# Side-chain replacements in a minibinder against Bordetella avium diguanylate cyclase

Target, diguanylate cyclase from Bordetella avium: MTIQEKNSSHRIPARKRSAPQYRQLQALQIENRRLRRLVITDELTGIFNRRYFTGRLQEALQAHQRGNGVALCLFDLDNFKTVNDSLGHAAGDRLLQAVARTVETQLRRTDDCVCRIGGDEFATIFSANSPDKALEQAKRLLDSIRNVQVQGIKRISATFGLIWLPPGASQDWQQAYASADSVLCRAKQKGKGGIMIHDAPLLPA

Starting minibinder: MRRRRRRRWWVRFSVRIIDKDGNKIYYERTVEADDDDDELEERFEEYAREVLEKFPDRLEAIPGMEVIGLVPED

Modelled complex:
């Protein structure tokens, strides 16, 4: 059965046989891409979700053999619960959306990735030539988060756990994630609003 | 009778920095050391020096060294 597009502005001239099969395949491909986007995207912020993050981290660690080192940065928003409790969840949602947008703007390279992996927890993956370059990028991210403007919210900040893995470092993605999470936890224990960087790949479990 | 092998430890080197703009930055690195490592303090001082050189205009710096656990024997 052939379903022909009624909108004449999008009509492709074709023989009857070829047009129906082409449009069915095209429609399935469009629906497949839409479903994939829903699976890998955080619906509140529009950035990637935890599912995408784990796959991307695995790919980034495999690829870093060819070039620069890889930076993995986890961060939490400071006092996010207080924002929700005092200003309501709609204000917290707007803060998450603003933070996601500003961080995404700072990470523009094709291989860079920004993900929301929890309530107020975010992850970024980016290439960096050295721990110093990774720290410079993290400082730009923190600075941009501190400059986010959401009505009613004051003193927006975040706490960062950052690891840098040199080119050719042997480390699987679960180990890399556990390391970055441990660094973030220690950073939060030492106070909020800063960056902790671990610049070597081997950490005890 | 053989002597026991020297134990190996995970040791964390750290430097807490307040940079010229007031940002809190913690550098850290984990290294392996054994009971007889005569060079451990020299390695720590070298790391601290490397980090401090990145922040010549720093407002504060506190280097630290901490043993965090045993390396498992094979």

All structures and binding effects are computed predictions that have not been tested experimentally.

## 1. I25D/Y26F

In the binder's second strand, I25 rests against target L135 and K139. Y26 contacts target K190 and M196, hydrogen-bonds to the K190 backbone and pairs, backbone to backbone, with I195 and I197. Relative to the starting design, predicted binding deteriorates sharply. No reliable complex emerges. A carboxylate beside L135 is a plausible cause, although the tyrosine hydroxyl also disappears.

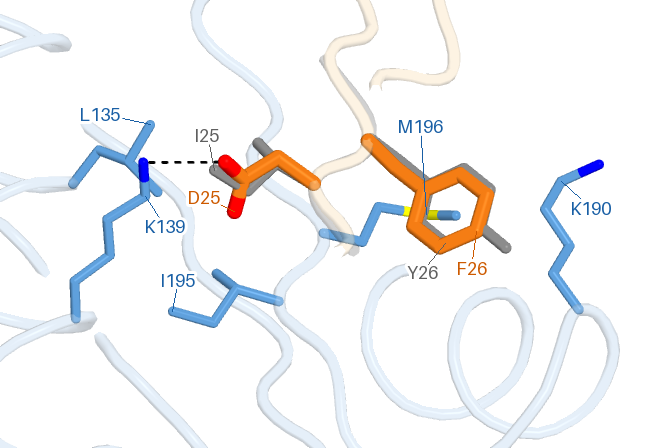
I25D/Y26F near target L135, K139, K190 and M196, with old side chains gray, new ones orange and target residues blue. Each close-up shows one of several predicted models, with close polar atoms joined by dashes; the text follows the consensus of the predictions, so the two can differ.

## 2. K24F/R29I

On the same strand, K24 hydrogen-bonds to the target K192 backbone, while R29 forms a salt bridge with D199 and touches A200. The mutant seems to diminish predicted affinity greatly. F24 retains backbone pairing with target I195 and I29 touches D199, but neither nonpolar side chain can replace the lost polar bonds, which probably explains the decline.

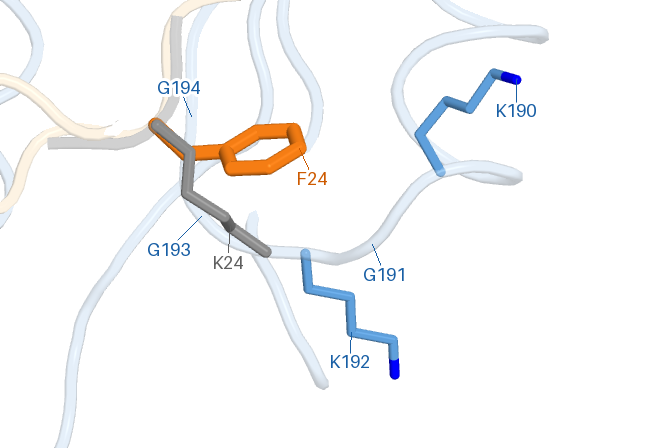
K24F beside the target loop from K190 to G194.

## 3. Y26I/Y47K

Binder Y26 lies over target K190 and M196, and Y47, in the first helix, grazes D199. Predicted binding stays put, so the starting design remains the running best. I26 preserves the packing and strand pairing without a hydroxyl, and K47 gains a salt bridge with target D199. An aliphatic side chain appears adequate at position 26, unless the new bridge masks a loss.

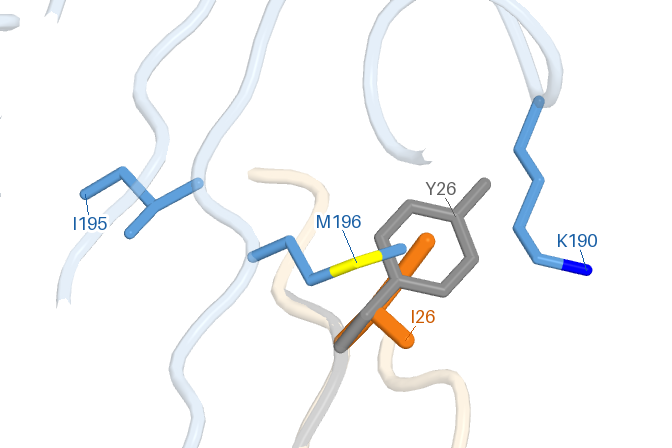
Y26I with target K190, I195 and M196.

## 4. T30D/E46R

Binder T30 hydrogen-bonds to target H198, whereas E46, in the first helix, has no stable partner on the target. Modeled binding deteriorates severely. The mutant cannot be placed with confidence, and the contacts do not reveal which replacement is responsible.

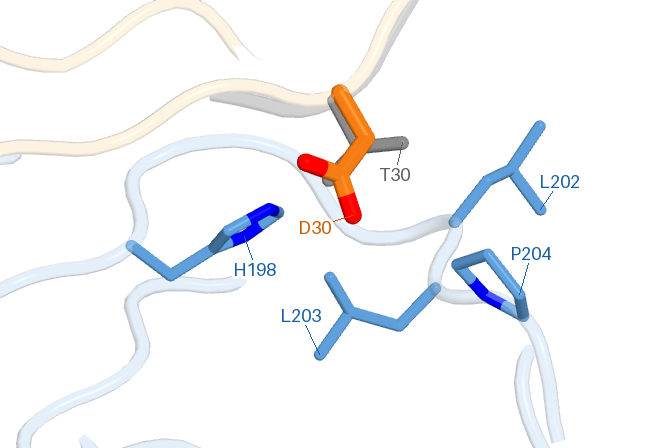
T30D overlaid on the earlier design's pose, near target H198, L202, L203 and P204.

## 5. K24Q/Y27I

Binder K24 bonds to the target K192 backbone, and Y27 hydrogen-bonds to D132 while covering L135 and I197. The pair seems to enhance predicted affinity and becomes the running best. Q24 bonds to the target G193 backbone, and I27 sits against I197 and D199. Binder Y47 now packs against and hydrogen-bonds to D199, while Y26 loses its bond to K190. The smaller, strand-favoring isoleucine may let the helix settle closer, but neither replacement can be credited alone.

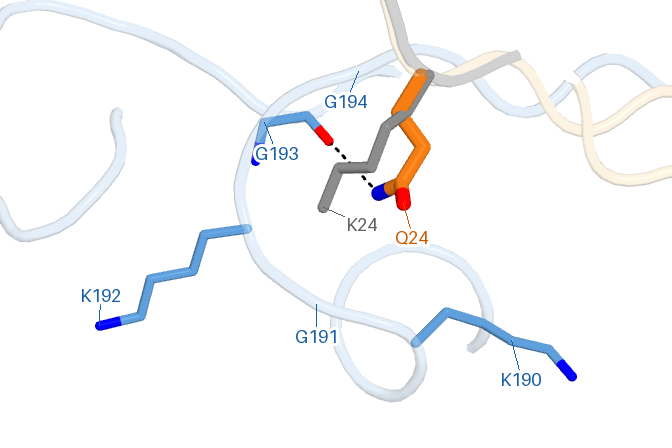
K24Q beside target K190, G191, K192, G193 and G194.

## 6. Q24R/Y47N

In the running best, Q24 bonds to the target G193 backbone and Y47 engages D199. Predicted binding goes down steeply. R24 switches to the target K192 backbone, and N47 makes no lasting contact. Asparagine is probably too short to reach D199, although the arginine may share responsibility.

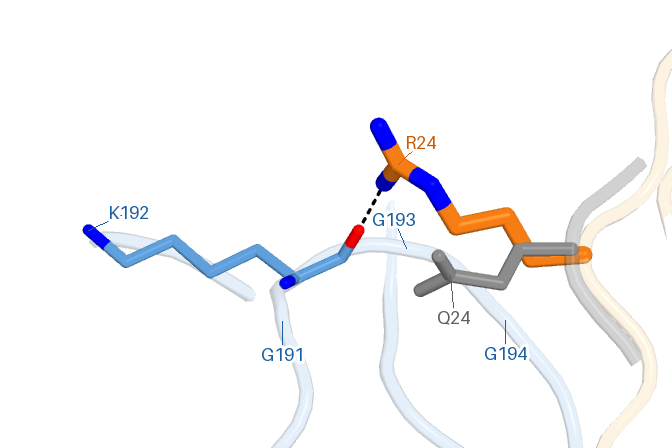
Q24R with target G191, K192, G193 and G194.

## 7. Y26E/E28D

Binder Y26 covers target K190 and M196, while E28 forms a salt bridge with R186 and lies along M196 and H198. Relative to the running best, computed binding deteriorates markedly. E26 gains a salt bridge with target K190, and D28 keeps the R186 bridge and hydrogen-bonds to H198, but no longer packs against M196 or H198. Charge pairing apparently cannot make up for reduced nonpolar coverage.

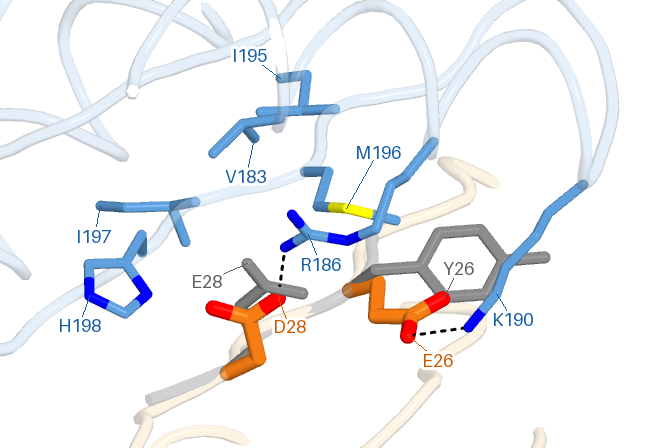
Y26E/E28D with target R186, K190, M196 and H198.

## 8. I27Y/Y47F

Binder I27 touches target I197 and D199, and the Y47 hydroxyl bonds to D199. The mutant seems to leave predicted affinity intact and is not carried forward. Y27 regains its hydrogen bond to target D132 and binder F55 meets L135, while F47 loses steady contact. These gains and losses may cancel.

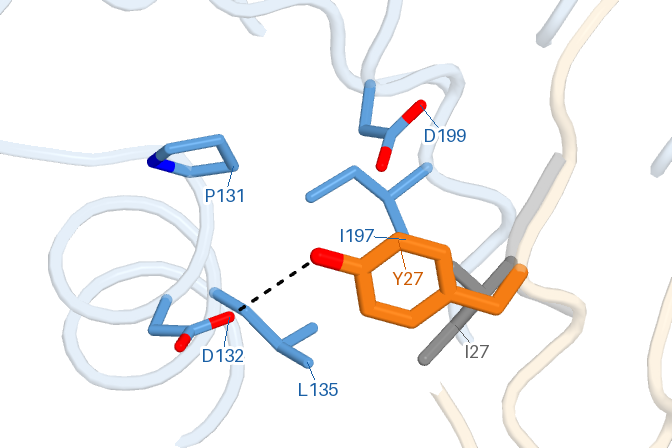
I27Y among target D132, L135, I197 and D199.

## 9. I25W/K54N

Binder I25 fits against target L135 and K139, and K54, in the first helix, forms a salt bridge with D132. Expected binding goes down substantially. No dependable binding arrangement is found. Tryptophan may be too bulky for this site, and asparagine cannot supply the charge that pairs with D132.

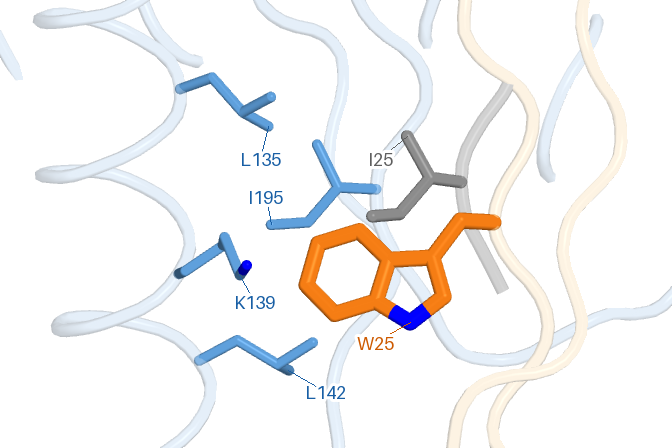
I25W with target L135, K139, L142 and I195.

## 10. W10R/S14I

Both positions lie in the binder's first strand, where W10 now touches target L203 and S14 has no persistent partner. Predicted binding improves, and this mutant becomes the running best, retaining K24Q/Y27I. R10 keeps the L203 contact and adds a hydrogen bond to the target P204 backbone, while I14 leans against K190. Both plausibly help: arginine combines a nonpolar stem with hydrogen-bond donors, and isoleucine suits the hydrocarbon portion of lysine.

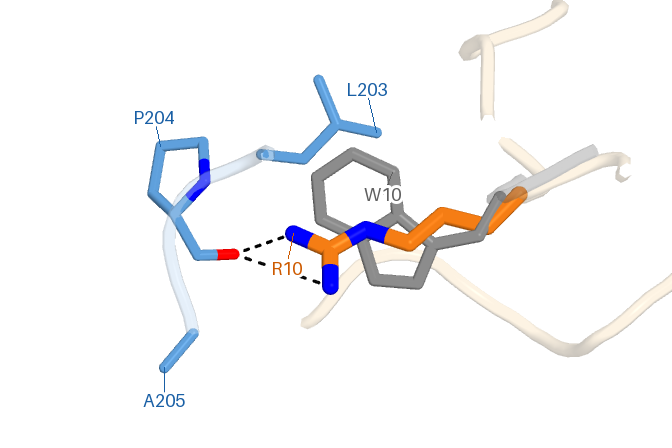
W10R beside target L203, P204 and A205.

## 11. Q24K/T30D

Binder Q24 bonds to the target G193 backbone, and T30 now rests against L203. The pair appears to leave computed affinity intact, and the running best stands. K24 returns to the target K192 backbone, and D30 touches H198 and L203. The loop seems to accept either donor. Aspartate is tolerated here, so the decline in mutant 4 may reflect E46R or the earlier background.

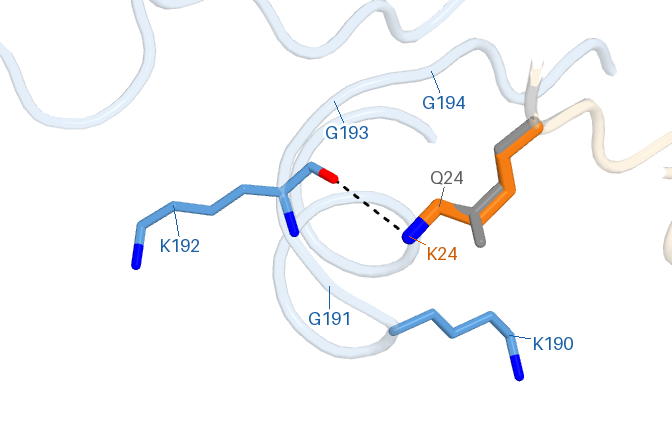
Q24K beside the target loop from K190 to G194.

## 12. R12N/Y47H

Binder R12, in the first strand, lies against target R186 despite their like charges, and Y47 bonds to D199. Predicted binding goes down. N12 and H47 only brush those partners, and binder I14, N23 and I27 lose contacts with target K190, R146 and I197, respectively. The shorter side chains apparently sacrifice more contact than relief of repulsion repays.

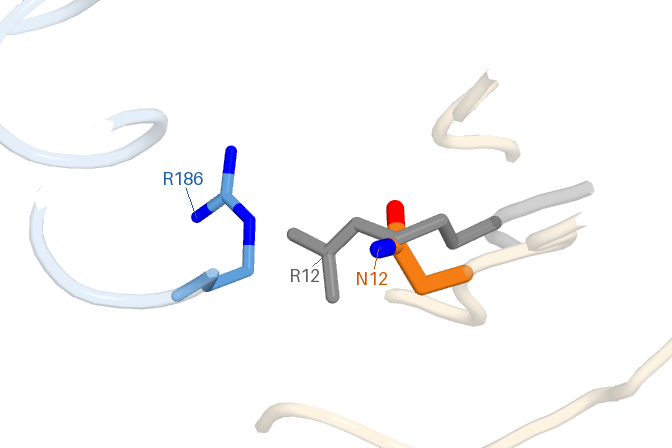
R12N next to target R186.

## 13. R29K/Y47F

Binder R29 and Y47 both engage target D199, through a salt bridge and a hydrogen bond, and R29 also touches A200. Modeled binding deteriorates sharply. K29 merely grazes target H198, F47 has no steady partner, and R10 loses L203 and P204. Because Y47F is tolerated in mutant 8, albeit alongside I27Y, R29K is the likelier cause. Positive charge alone may not replace arginine's reach and geometry.

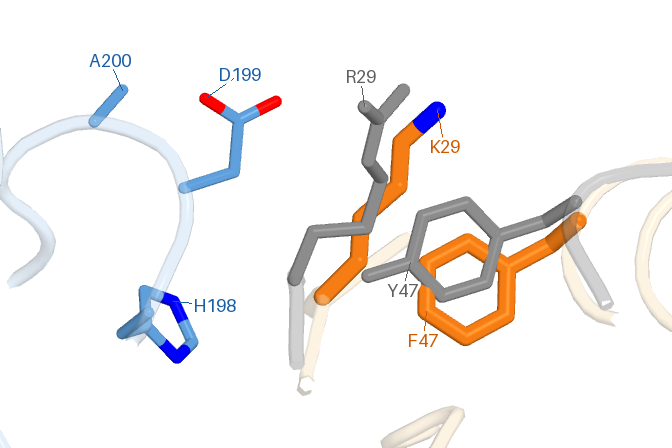
R29K/Y47F with target H198, D199 and A200.

## 14. E28F/R29H

Binder E28 and R29 form salt bridges with target R186 and D199, respectively. The mutant seems to diminish predicted affinity severely. F28 spreads over target V183, M196, I197 and H198, and H29 keeps the A200 contact, but the bridges vanish. Extra nonpolar contact appears to be a poor exchange for them.

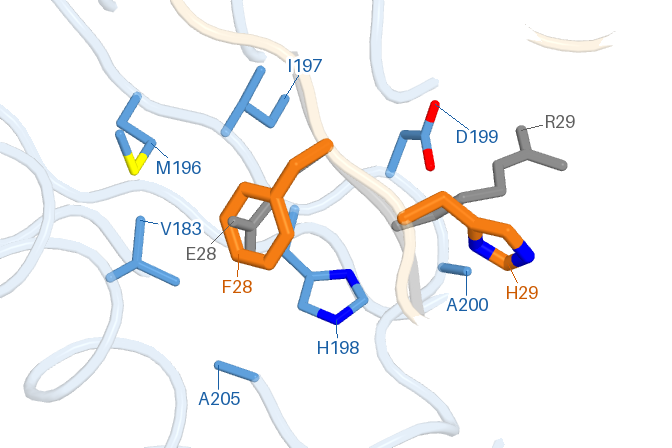
E28F/R29H with target V183, M196, H198, D199 and A200.

## 15. I14Y/Y26R

Binder I14 and Y26 both rest against target K190, and Y26 also covers M196. Expected binding goes down steeply. Y14 makes no stable contact, R26 brings a positive charge close to target K190, and binder E28 loses H198. Repulsion and lost packing around the lysine are the likely reasons.

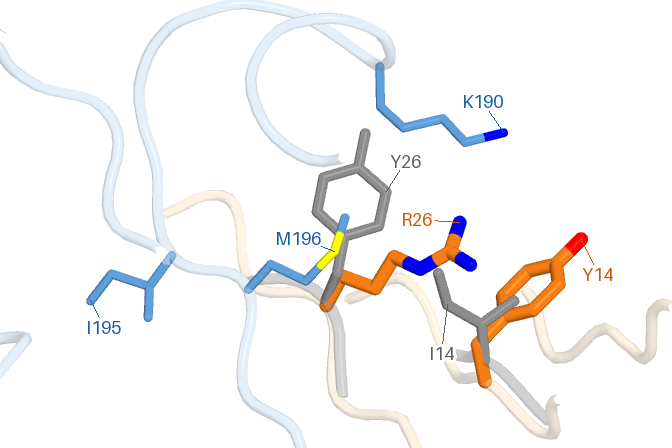
I14Y/Y26R near target K190, I195 and M196.

## 16. R10G/E28M

Binder R10 engages target L203 and P204, while E28 pairs with R186 and hydrogen-bonds to H198. Relative to the running best, predicted binding deteriorates. G10 loses its contacts. M28 preserves strand pairing and packing against target M196 and H198, but lacks the carboxylate for polar bonds. Either loss could contribute, as could glycine's tendency to loosen a strand.

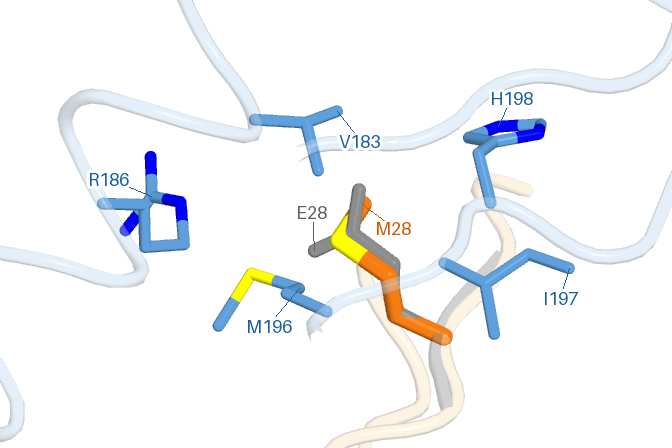
E28M with target V183, R186, M196, I197 and H198.

## Final design and target preferences

Mutant 10 is the overall best. It carries W10R/S14I/K24Q/Y27I, has a confidently modeled interface and is predicted to bind far better than the starting design.

Final sequence: MRRRRRRRWRVRFIVRIIDKDGNQIYIERTVEADDDDDELEERFEEYAREVLEKFPDRLEAIPGMEVIGLVPED

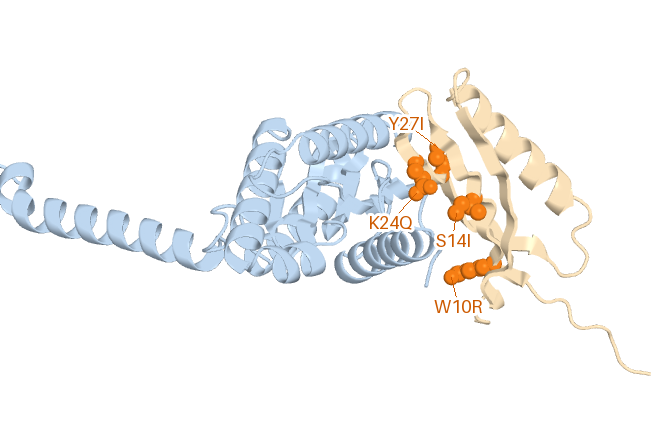
The final complex, with the target pale blue, the binder pale orange and side chains that differ from the start as orange spheres.

The predictions favor a binder strand whose residues 24, 26 and 28 pair with the target backbone at I195, I197 and D199. Along it, they favor a compact hydrophobe at 25 against target L135 and K139, an uncharged tyrosine or isoleucine at 26 over K190 and M196, glutamate at 28 for R186, and arginine at 29 for D199. Position 24 suits a donor such as glutamine or lysine, position 27 accepts isoleucine or tyrosine, and position 30 can tolerate aspartate.

Around this core, the favored binder residues are R10 at target L203 and P204, R12 against R186, I14 against K190, Y47 at D199 and K54 at D132. Replacements to avoid are charge or great bulk at 25, charge at 26, shortening or neutralizing E28, any tested substitute for R29, and short side chains at 10, 12 or 47. Every mutant combines two replacements, so these preferences for individual positions remain inferences.